# A minibinder for a Rhodobacterales nucleoside triphosphate pyrophosphatase

A phenylalanine on a surface helix lay at the heart of this site on the Rhodobacterales nucleoside triphosphate pyrophosphatase, with nonpolar neighbours beside it and charged residues farther out. An 88-residue helical minibinder was varied against this surface. Every structure and binding effect described here came from computation, and none was measured.

Target sequence: MNILLASASEIRAQLLRNAGLTVTAEPARIDEEAIKHSLEAEGAKPRDVADFLAEMKAAKLSSRNPAVLVIGADQVLELKGTVFSKPETPEDAKSQLRALSGQTHKLLSAMVAIRDGEPLWRHVGEVRLTMHELSDAFIDDYVTRNWDSIRWSVGSYKLEEEGVRLFSRVQGDYFAVLGLPLIEFLNWLHARGELLT

Starting binder: SGEEMRQYRERLLDLQDVYEIIRKMVERWIRAGPDGDIRVDKMIIKLARWLLAESRKLYRKHPTDKVRELIRKIEGLIAHAEEVLRQQ

Predicted complex (target, then binder):
Amino acid sequence: MNILLASASEIRAQLLRNAGLTVTAEPARIDEEAIKHSLEAEGAKPRDVADFLAEMKAAKLSSRNPAVLVIGADQVLELKGTVFSKPETPEDAKSQLRALSGQTHKLLSAMVAIRDGEPLWRHVGEVRLTMHELSDAFIDDYVTRNWDSIRWSVGSYKLEEEGVRLFSRVQGDYFAVLGLPLIEFLNWLHARGELLT
Amino acid sequence: SGEEMRQYRERLLDLQDVYEIIRKMVERWIRAGPDGDIRVDKMIIKLARWLLAESRKLYRKHPTDKVRELIRKIEGLIAHAEEVLRQQ
């Protein structure tokens, strides 16, 4: 099964390849931050923002790749109505972790499959994550040691790396935390007869 | 300059691609009729307004007929989508 992933995310591509799919990855060139801020100004819920951005990315590449199954994805972190972006600096990452410390936040991981400009399937996976109370000293040390990796993640953590130690509870699908509601997608492919089992 | 013209052409193509995406979203919304999600309808219109603003920025820098035509298409799309929303 050949899939075009409209994402620069290495972990998303790897999740699909590990599941036995043949994946070509190409970033969709859209103004994500401007679009996200525009939707937030209109009062869009975080779930709808993630879902919409995932569709836009897939649709962009689908317009140039006829007959190809194109996958778009987007992930939004929400705490008490506030949507987090990727940290721009180590100090931004420390600020994000201070805000998340001792709190339960949501990761919303959207995935949309498009062929010939038509959405064929979509899903938004929700995960609730409860973070330990973190000292300022630990946050400083953690960010210093991990900056080169965590700068690419909303919330300034990667659960597949040292970030797992930040949490007392994770309620939801591990693959959704990493960036894809993968099981739901594979179920859809199976239901279509596109995966042999 | 050659670099400036290349940047213009690339941006115009990107905006035209986004226009086509939004146009198809509006078509799907219209096909869905009363079963459509009103929040999605507002999001599509907001995205179209963002596209209009970006296209007007490009027109101020490069006032070409192609960008003017794109702007007219976006304005028409917004007007149509707003009329459909009023009928709901």

At the start, the binder's first two helices covered that phenylalanine, target Phe52. Each candidate was made from the best design so far, called the reference, and compared with it. All swaps were in the binder.

## 1. Position 28

With valine in place of Arg28, computed binding went down. From helix 1, the arginine had formed a salt bridge with target Glu55 and rested against Pro119. Valine, short and uncharged, only grazed the target's Gly117 to Pro119 stretch, and binder Asp17 lost its contacts with target Lys60 and Arg64. The missing charge pairs probably explained the drop.

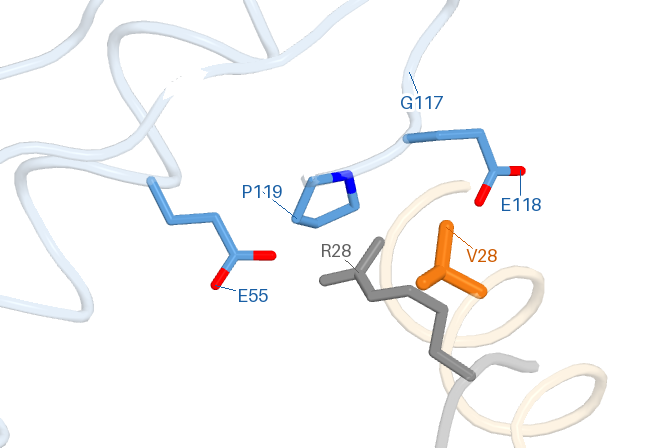
Valine (orange) in place of Arg28 (gray), with target Glu55, Gly117, Glu118 and Pro119 in blue. Throughout, dashed lines are the polar contacts of just the one model drawn; a bond that most other predictions lack is treated as absent in the text.

## 2. Position 46

Threonine in place of Lys46 ranked higher than the reference. The lysine, on helix 2, had leaned only on target Glu42, whereas threonine also met Ser38 and Leu39. A compact side chain seemed to sit more snugly against this target helix. The candidate became the reference.

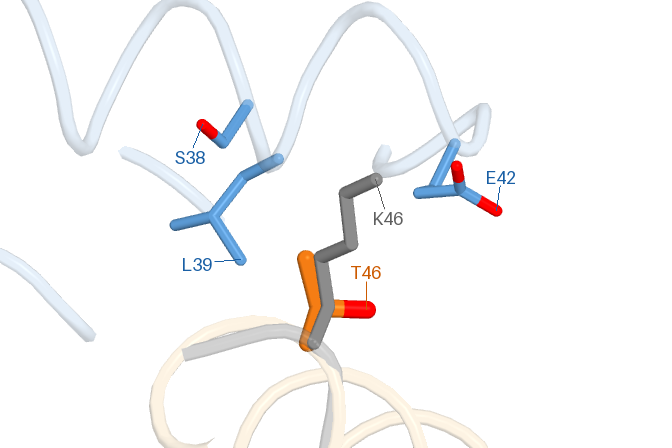
Threonine in place of Lys46, beside target Ser38, Leu39 and Glu42.

## 3. Position 47

The predicted effect of valine in place of Leu47 was positive. Valine kept the leucine's contacts with target Ile35, Phe52 and Met56 and added Leu39. Both side chains were nonpolar, so the gain probably reflected a better match in shape between helix 2 and this greasy patch. Val47 was carried forward with Thr46.

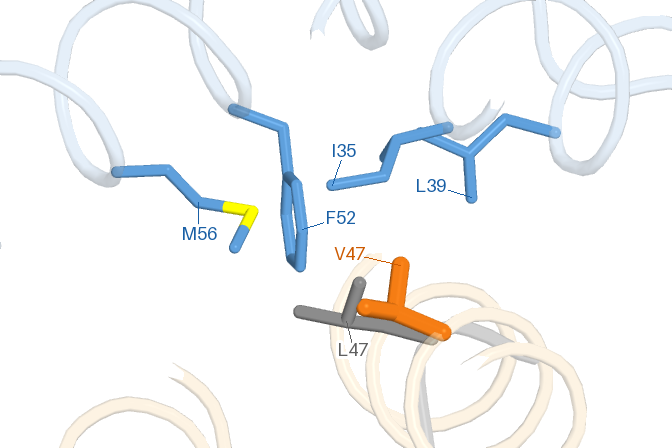
Valine in place of Leu47, among target Ile35, Leu39, Phe52 and Met56.

## 4. Positions 14, 21 and 24

A candidate with methionine in place of Asp14, glutamine in place of Ile21 and glutamine in place of Lys24 scored far below the reference. Along helix 1, position 14 traded a salt bridge to target Lys60 for contact with Ile30 and Asp31. Gln21 stayed against target Ala59 and Lys60, hydrogen-bonding to the latter's backbone, but lost target Met56, as did binder Val47. Position 24 gave up a faint touch on target Asp116 and Gly117. Polarity at 21 was a plausible cause, though no swap was isolated.

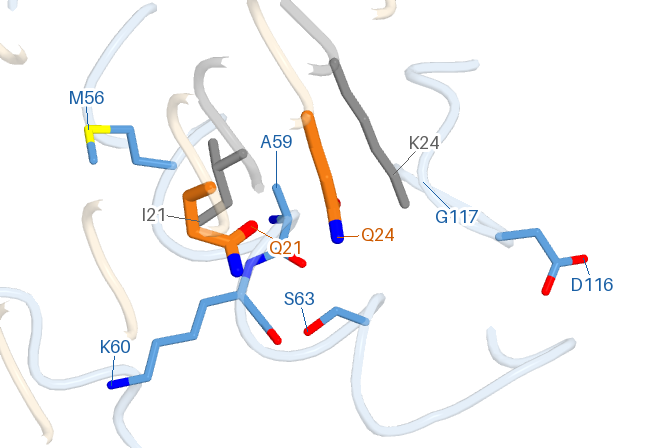
Glutamines in place of Ile21 and Lys24, with target Met56, Ala59, Lys60, Ser63, Asp116 and Gly117.

## 5. Position 40

Methionine in place of Val40 left computed binding about unchanged. The longer side chain reached from helix 2 to lie against target Phe52, which valine had only brushed. The fuller contact brought no evident benefit, and Val40 stayed.

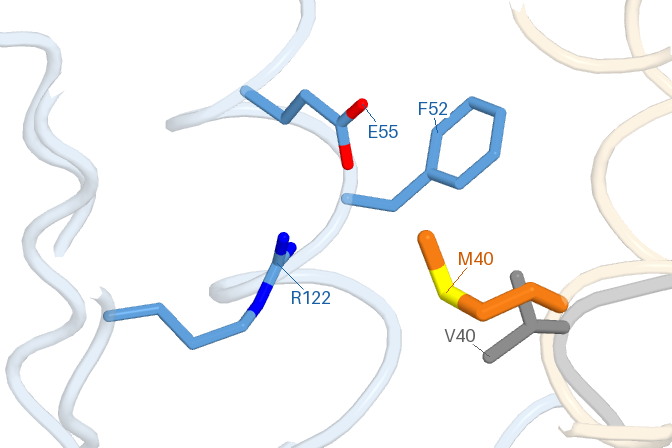
Methionine in place of Val40, near target Phe52, Glu55 and Arg122.

## 6. Position 25

Computed binding went down sharply with tyrosine in place of Met25. Tyrosine preserved the helix 1 contacts with target Phe52 and Glu55 and added a hydrogen bond to Glu55. Elsewhere, however, binder Arg28 lost its hydrogen bond to target Gly117, binder Arg31 its salt bridge to target Glu118, and binder Val47 its contact with target Ile35. The rigid ring may have unsettled an interface that flexible methionine had fitted.

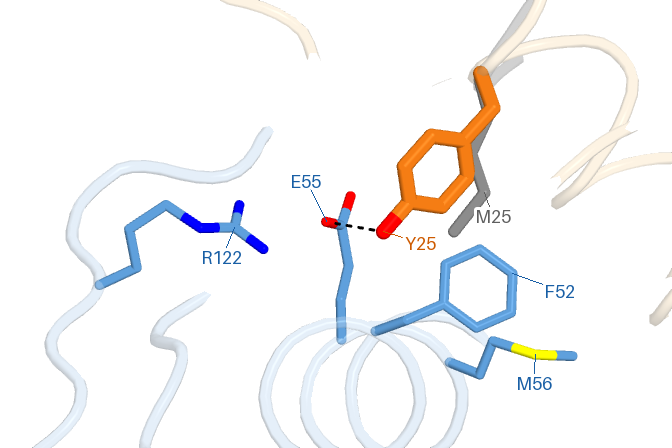
Tyrosine in place of Met25, with target Phe52, Glu55, Met56 and Arg122.

## 7. Positions 25, 28 and 50

Together, leucine in place of Met25, methionine in place of Arg28 and histidine in place of Trp50 ranked far lower. Leu25 kept target Phe52 but not Glu55, and Met28 made no lasting contact. On helix 2, His50 hydrogen-bonded to target Asp31 and retained Ile35, but lost Ala34. Binder Arg31 parted from target Glu118, while binder Asp14 gained a salt bridge to target Arg29. The lost charge and smaller ring may both have contributed, in unknown shares.

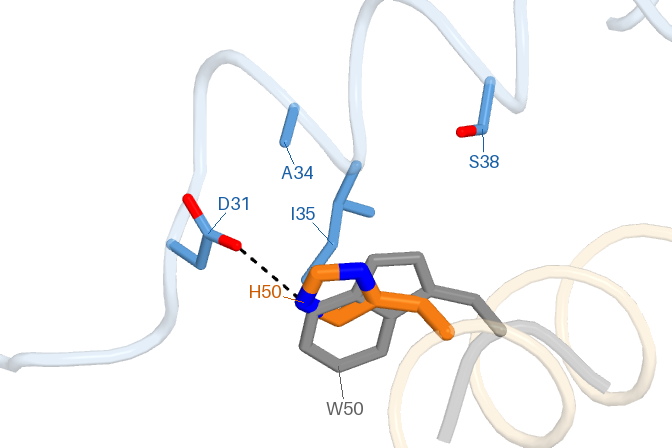
Histidine in place of Trp50, beside target Asp31, Ala34, Ile35 and Ser38.

## 8. Position 44

Asparagine in place of Ile44 scored about level with the reference. This helix 2 position largely withdrew from target Phe52, while binder Ile22 came into contact with target Phe52 and Met56, perhaps making up the difference. The swap was not kept.

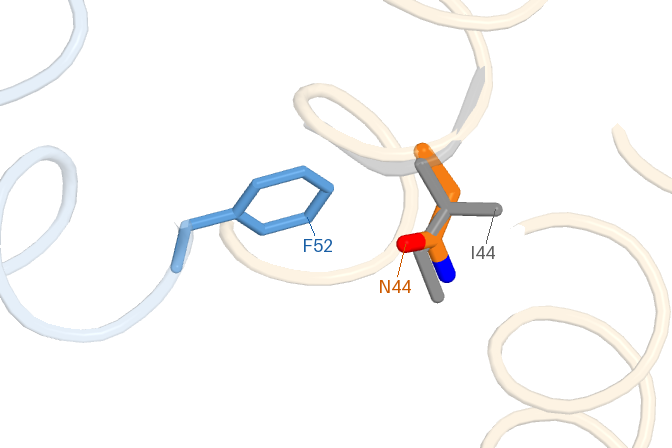
Asparagine in place of Ile44, next to target Phe52.

## 9. Position 21

Aspartate in place of Ile21 had a strongly negative predicted effect. Isoleucine had nestled against target Met56, Ala59 and Lys60, but aspartate only skimmed the last two. Despite the nearby lysine, no salt bridge formed, and added contact between binder Arg39 and target Asp48 did not compensate. The spot apparently called for nonpolar bulk, consistent with the glutamine result in candidate 4.

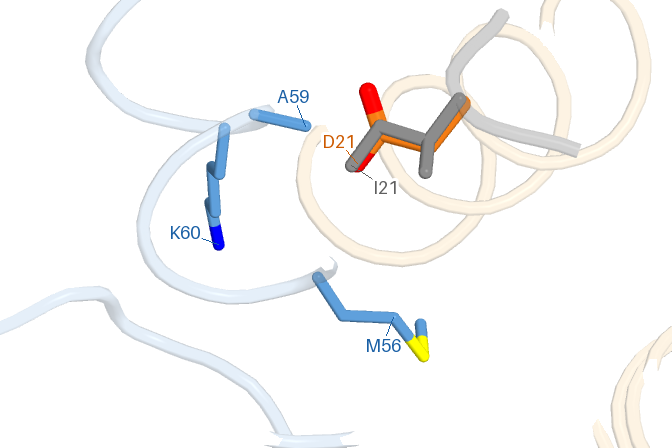
Aspartate in place of Ile21, with target Met56, Ala59 and Lys60.

## 10. Position 50

The candidate with asparagine in place of Trp50 ranked lower. The broad indole had spread across target Asp31, Ala34 and Ile35, whereas asparagine offered just a hydrogen bond to Ser38. Binder Glu54 also came close to the like-charged target Asp31. The new polar bond was probably a poor exchange for the surface left uncovered.

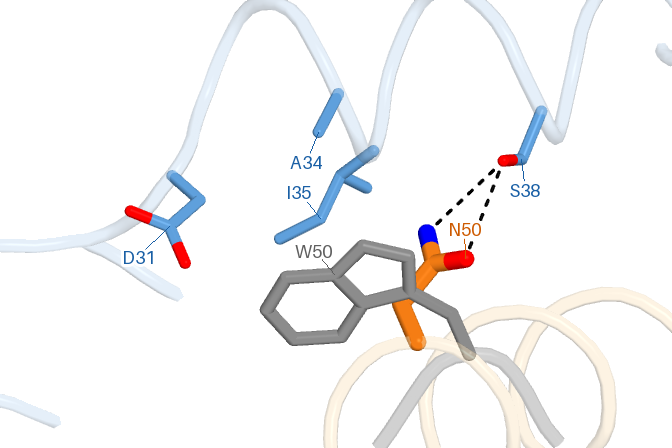
Asparagine in place of Trp50, near target Asp31, Ala34, Ile35 and Ser38.

## 11. Position 28

Tyrosine in place of Arg28 scored below the reference. Its ring lay against target Glu118 and Pro119, but the salt bridge to Glu55 and the hydrogen bond to the Gly117 backbone disappeared. Salt bridges from binder Asp14 and Arg31 went too, along with the contact between binder Ile21 and target Ala59. As with valine, a neutral side chain seemed unable to stand in for the positive charge.

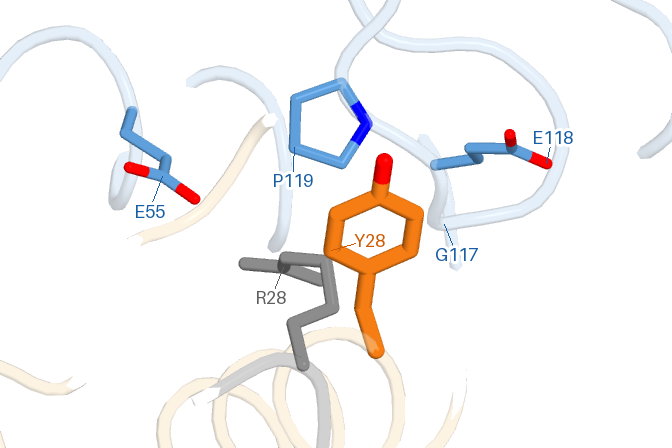
Tyrosine in place of Arg28, with target Glu55, Gly117, Glu118 and Pro119.

## 12. Positions 14, 25 and 43

With isoleucine in place of Asp14, lysine in place of Met25 and glutamine in place of Met43, computed binding went down. Ile14 left target Lys60 for Ile30. Lys25 kept the methionine's contacts and added a salt bridge to target Glu55. On helix 2, Gln43 held target Leu39, Ala44 and Phe52 but lost Asp48. Binder Ile44 and Val47 also lost target Phe52 and Met56, respectively. Polar groups beside the phenylalanine may have been costly, but the swaps were not tested separately.

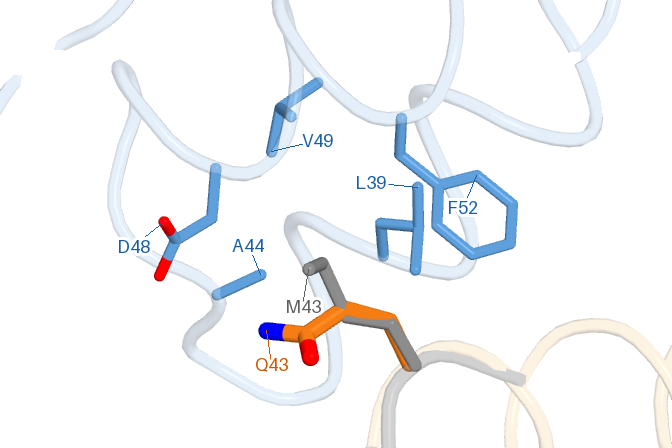
Glutamine in place of Met43, among target Leu39, Ala44, Asp48, Val49 and Phe52.

## 13. Positions 14, 22 and 41

With isoleucine in place of Asp14, leucine in place of Ile22 and leucine in place of Asp41, computed binding went up. Ile14 again exchanged the salt bridge to target Lys60 for contact with Ile30, which binder Val18 now reached as well. Leu22, also on helix 1, lightly touched target Phe52 and Met56, where isoleucine had made no stable contact. Position 41, on helix 2, remained clear of the target. Binder Trp50 gained target Ser38, while binder Val47 lost target Met56.

Wider nonpolar coverage around target Ile30 may have helped, but Ile14 had also appeared in the lower-ranked candidate 12, and no single swap could be credited. All three passed into the new reference.

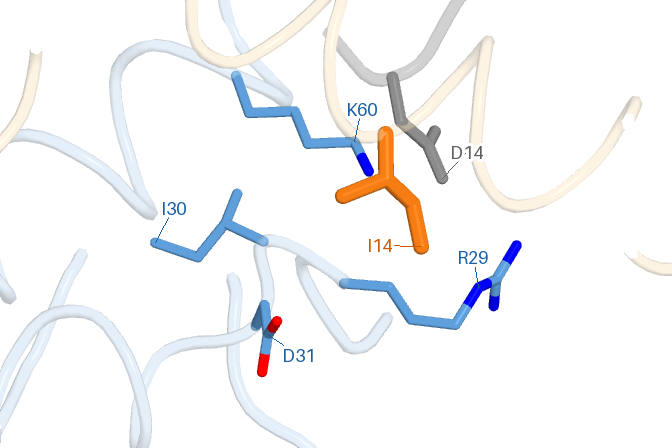
Isoleucine in place of Asp14, with target Arg29, Ile30, Asp31 and Lys60.

## 14. Position 28

The predicted effect of lysine in place of Arg28 was roughly neutral. Lysine reproduced the salt bridge to target Glu55, the hydrogen bond to the Gly117 backbone and the contact with Pro119, although binder Arg31 lost its pairing with target Glu118. Set beside the uncharged variants, this suggested that a long, positive side chain was what mattered. Arg28 was retained.

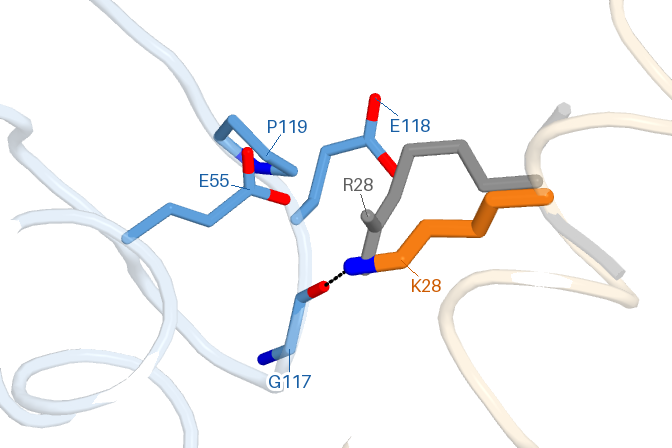
Lysine in place of Arg28, beside target Glu55, Gly117, Glu118 and Pro119.

## 15. Positions 22, 46 and 50

Combining tyrosine in place of Leu22, tyrosine in place of Thr46 and valine in place of Trp50 gave a candidate that ranked far lower. The binder could not be placed reliably on the target, so its new contacts were unknown. Previously, Leu22 had grazed target Phe52 and Met56, while Thr46 and Trp50 had lined the target from Asp31 to Glu42. Crowding by the tyrosines and loss of the indole were possible causes, but no contacts were available to confirm either.

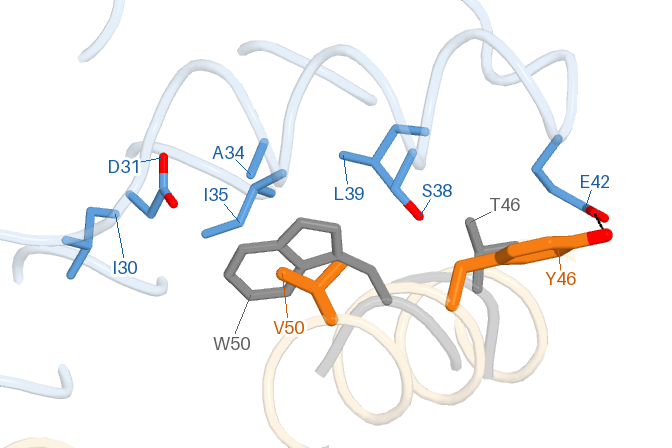
Valine in place of Trp50 and tyrosine in place of Thr46, with target Ile30, Asp31, Ala34, Ile35, Ser38, Leu39 and Glu42.

## 16. Position 76

Alanine in place of Gly76 ranked about even with the reference. Neither residue engaged the target from this position on helix 3. Any benefit from alanine's greater tendency to form helices did not show, and the glycine stayed.

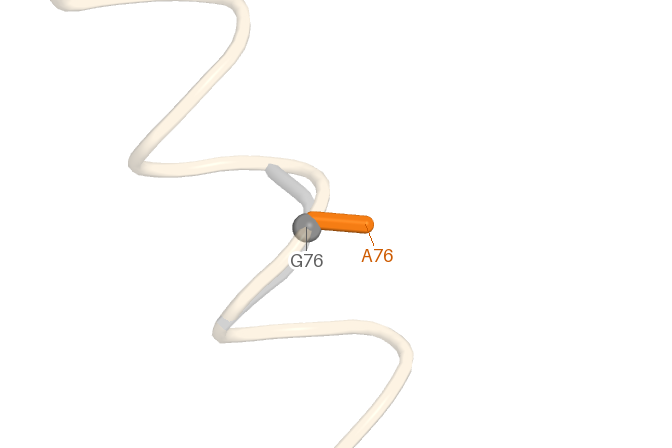
Alanine in place of Gly76, with no target residue near enough to be drawn.

## 17. Position 46

Computed binding held roughly steady with asparagine in place of Thr46. Asparagine remained against target Leu39 and Glu42 and formed a hydrogen bond with Ser38, which threonine had simply rested on. Either small polar residue appeared to suit the position, and the reference kept Thr46.

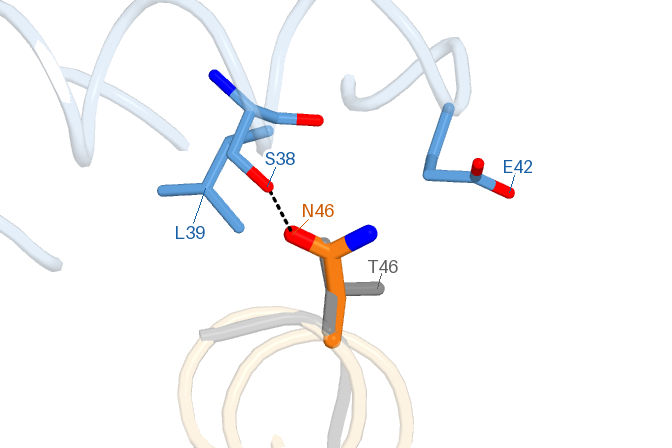
Asparagine in place of Thr46, near target Ser38, Leu39 and Glu42.

## The best design

Candidate 13 was the best overall. It scored far above the start, and its interface was predicted with confidence. It carried isoleucine in place of Asp14, leucines in place of Ile22 and Asp41, threonine in place of Lys46 and valine in place of Leu47.

Final binder: SGEEMRQYRERLLILQDVYEILRKMVERWIRAGPDGDIRVLKMIITVARWLLAESRKLYRKHPTDKVRELIRKIEGLIAHAEEVLRQQ

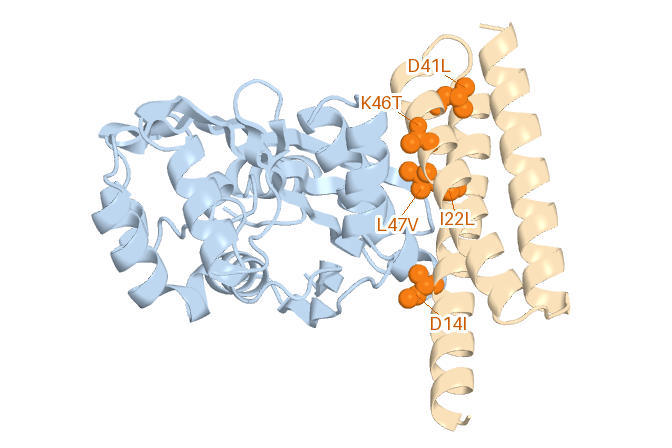
The whole final complex, with the target in pale blue, the binder in pale orange and side chains that differ from the start as orange spheres.

## What the target wanted from a binder

The predictions favored a nonpolar centre. Binder Ile21 covered target Met56, Ala59 and Lys60, while binder Met25, Met43 and Val47 gathered around target Phe52. Along the neighbouring target helix, they favored a compact residue at binder position 46, threonine or asparagine, and a broad tryptophan at 50. Position 28 did best with arginine or lysine, either able to reach target Glu55 and the Gly117 backbone. Nonpolar residues at binder positions 14, 22 and 41 were favored as a set, whereas the swaps tried at 40, 44 and 76 made little difference.

The predictions argued against aspartate at 21, tyrosine at 25, an uncharged residue at 28 and a small side chain at 50. Several lower-ranked candidates gained a hydrogen bond or salt bridge, so a new polar contact was a poor guide to computed binding when it came at the expense of the surrounding fit.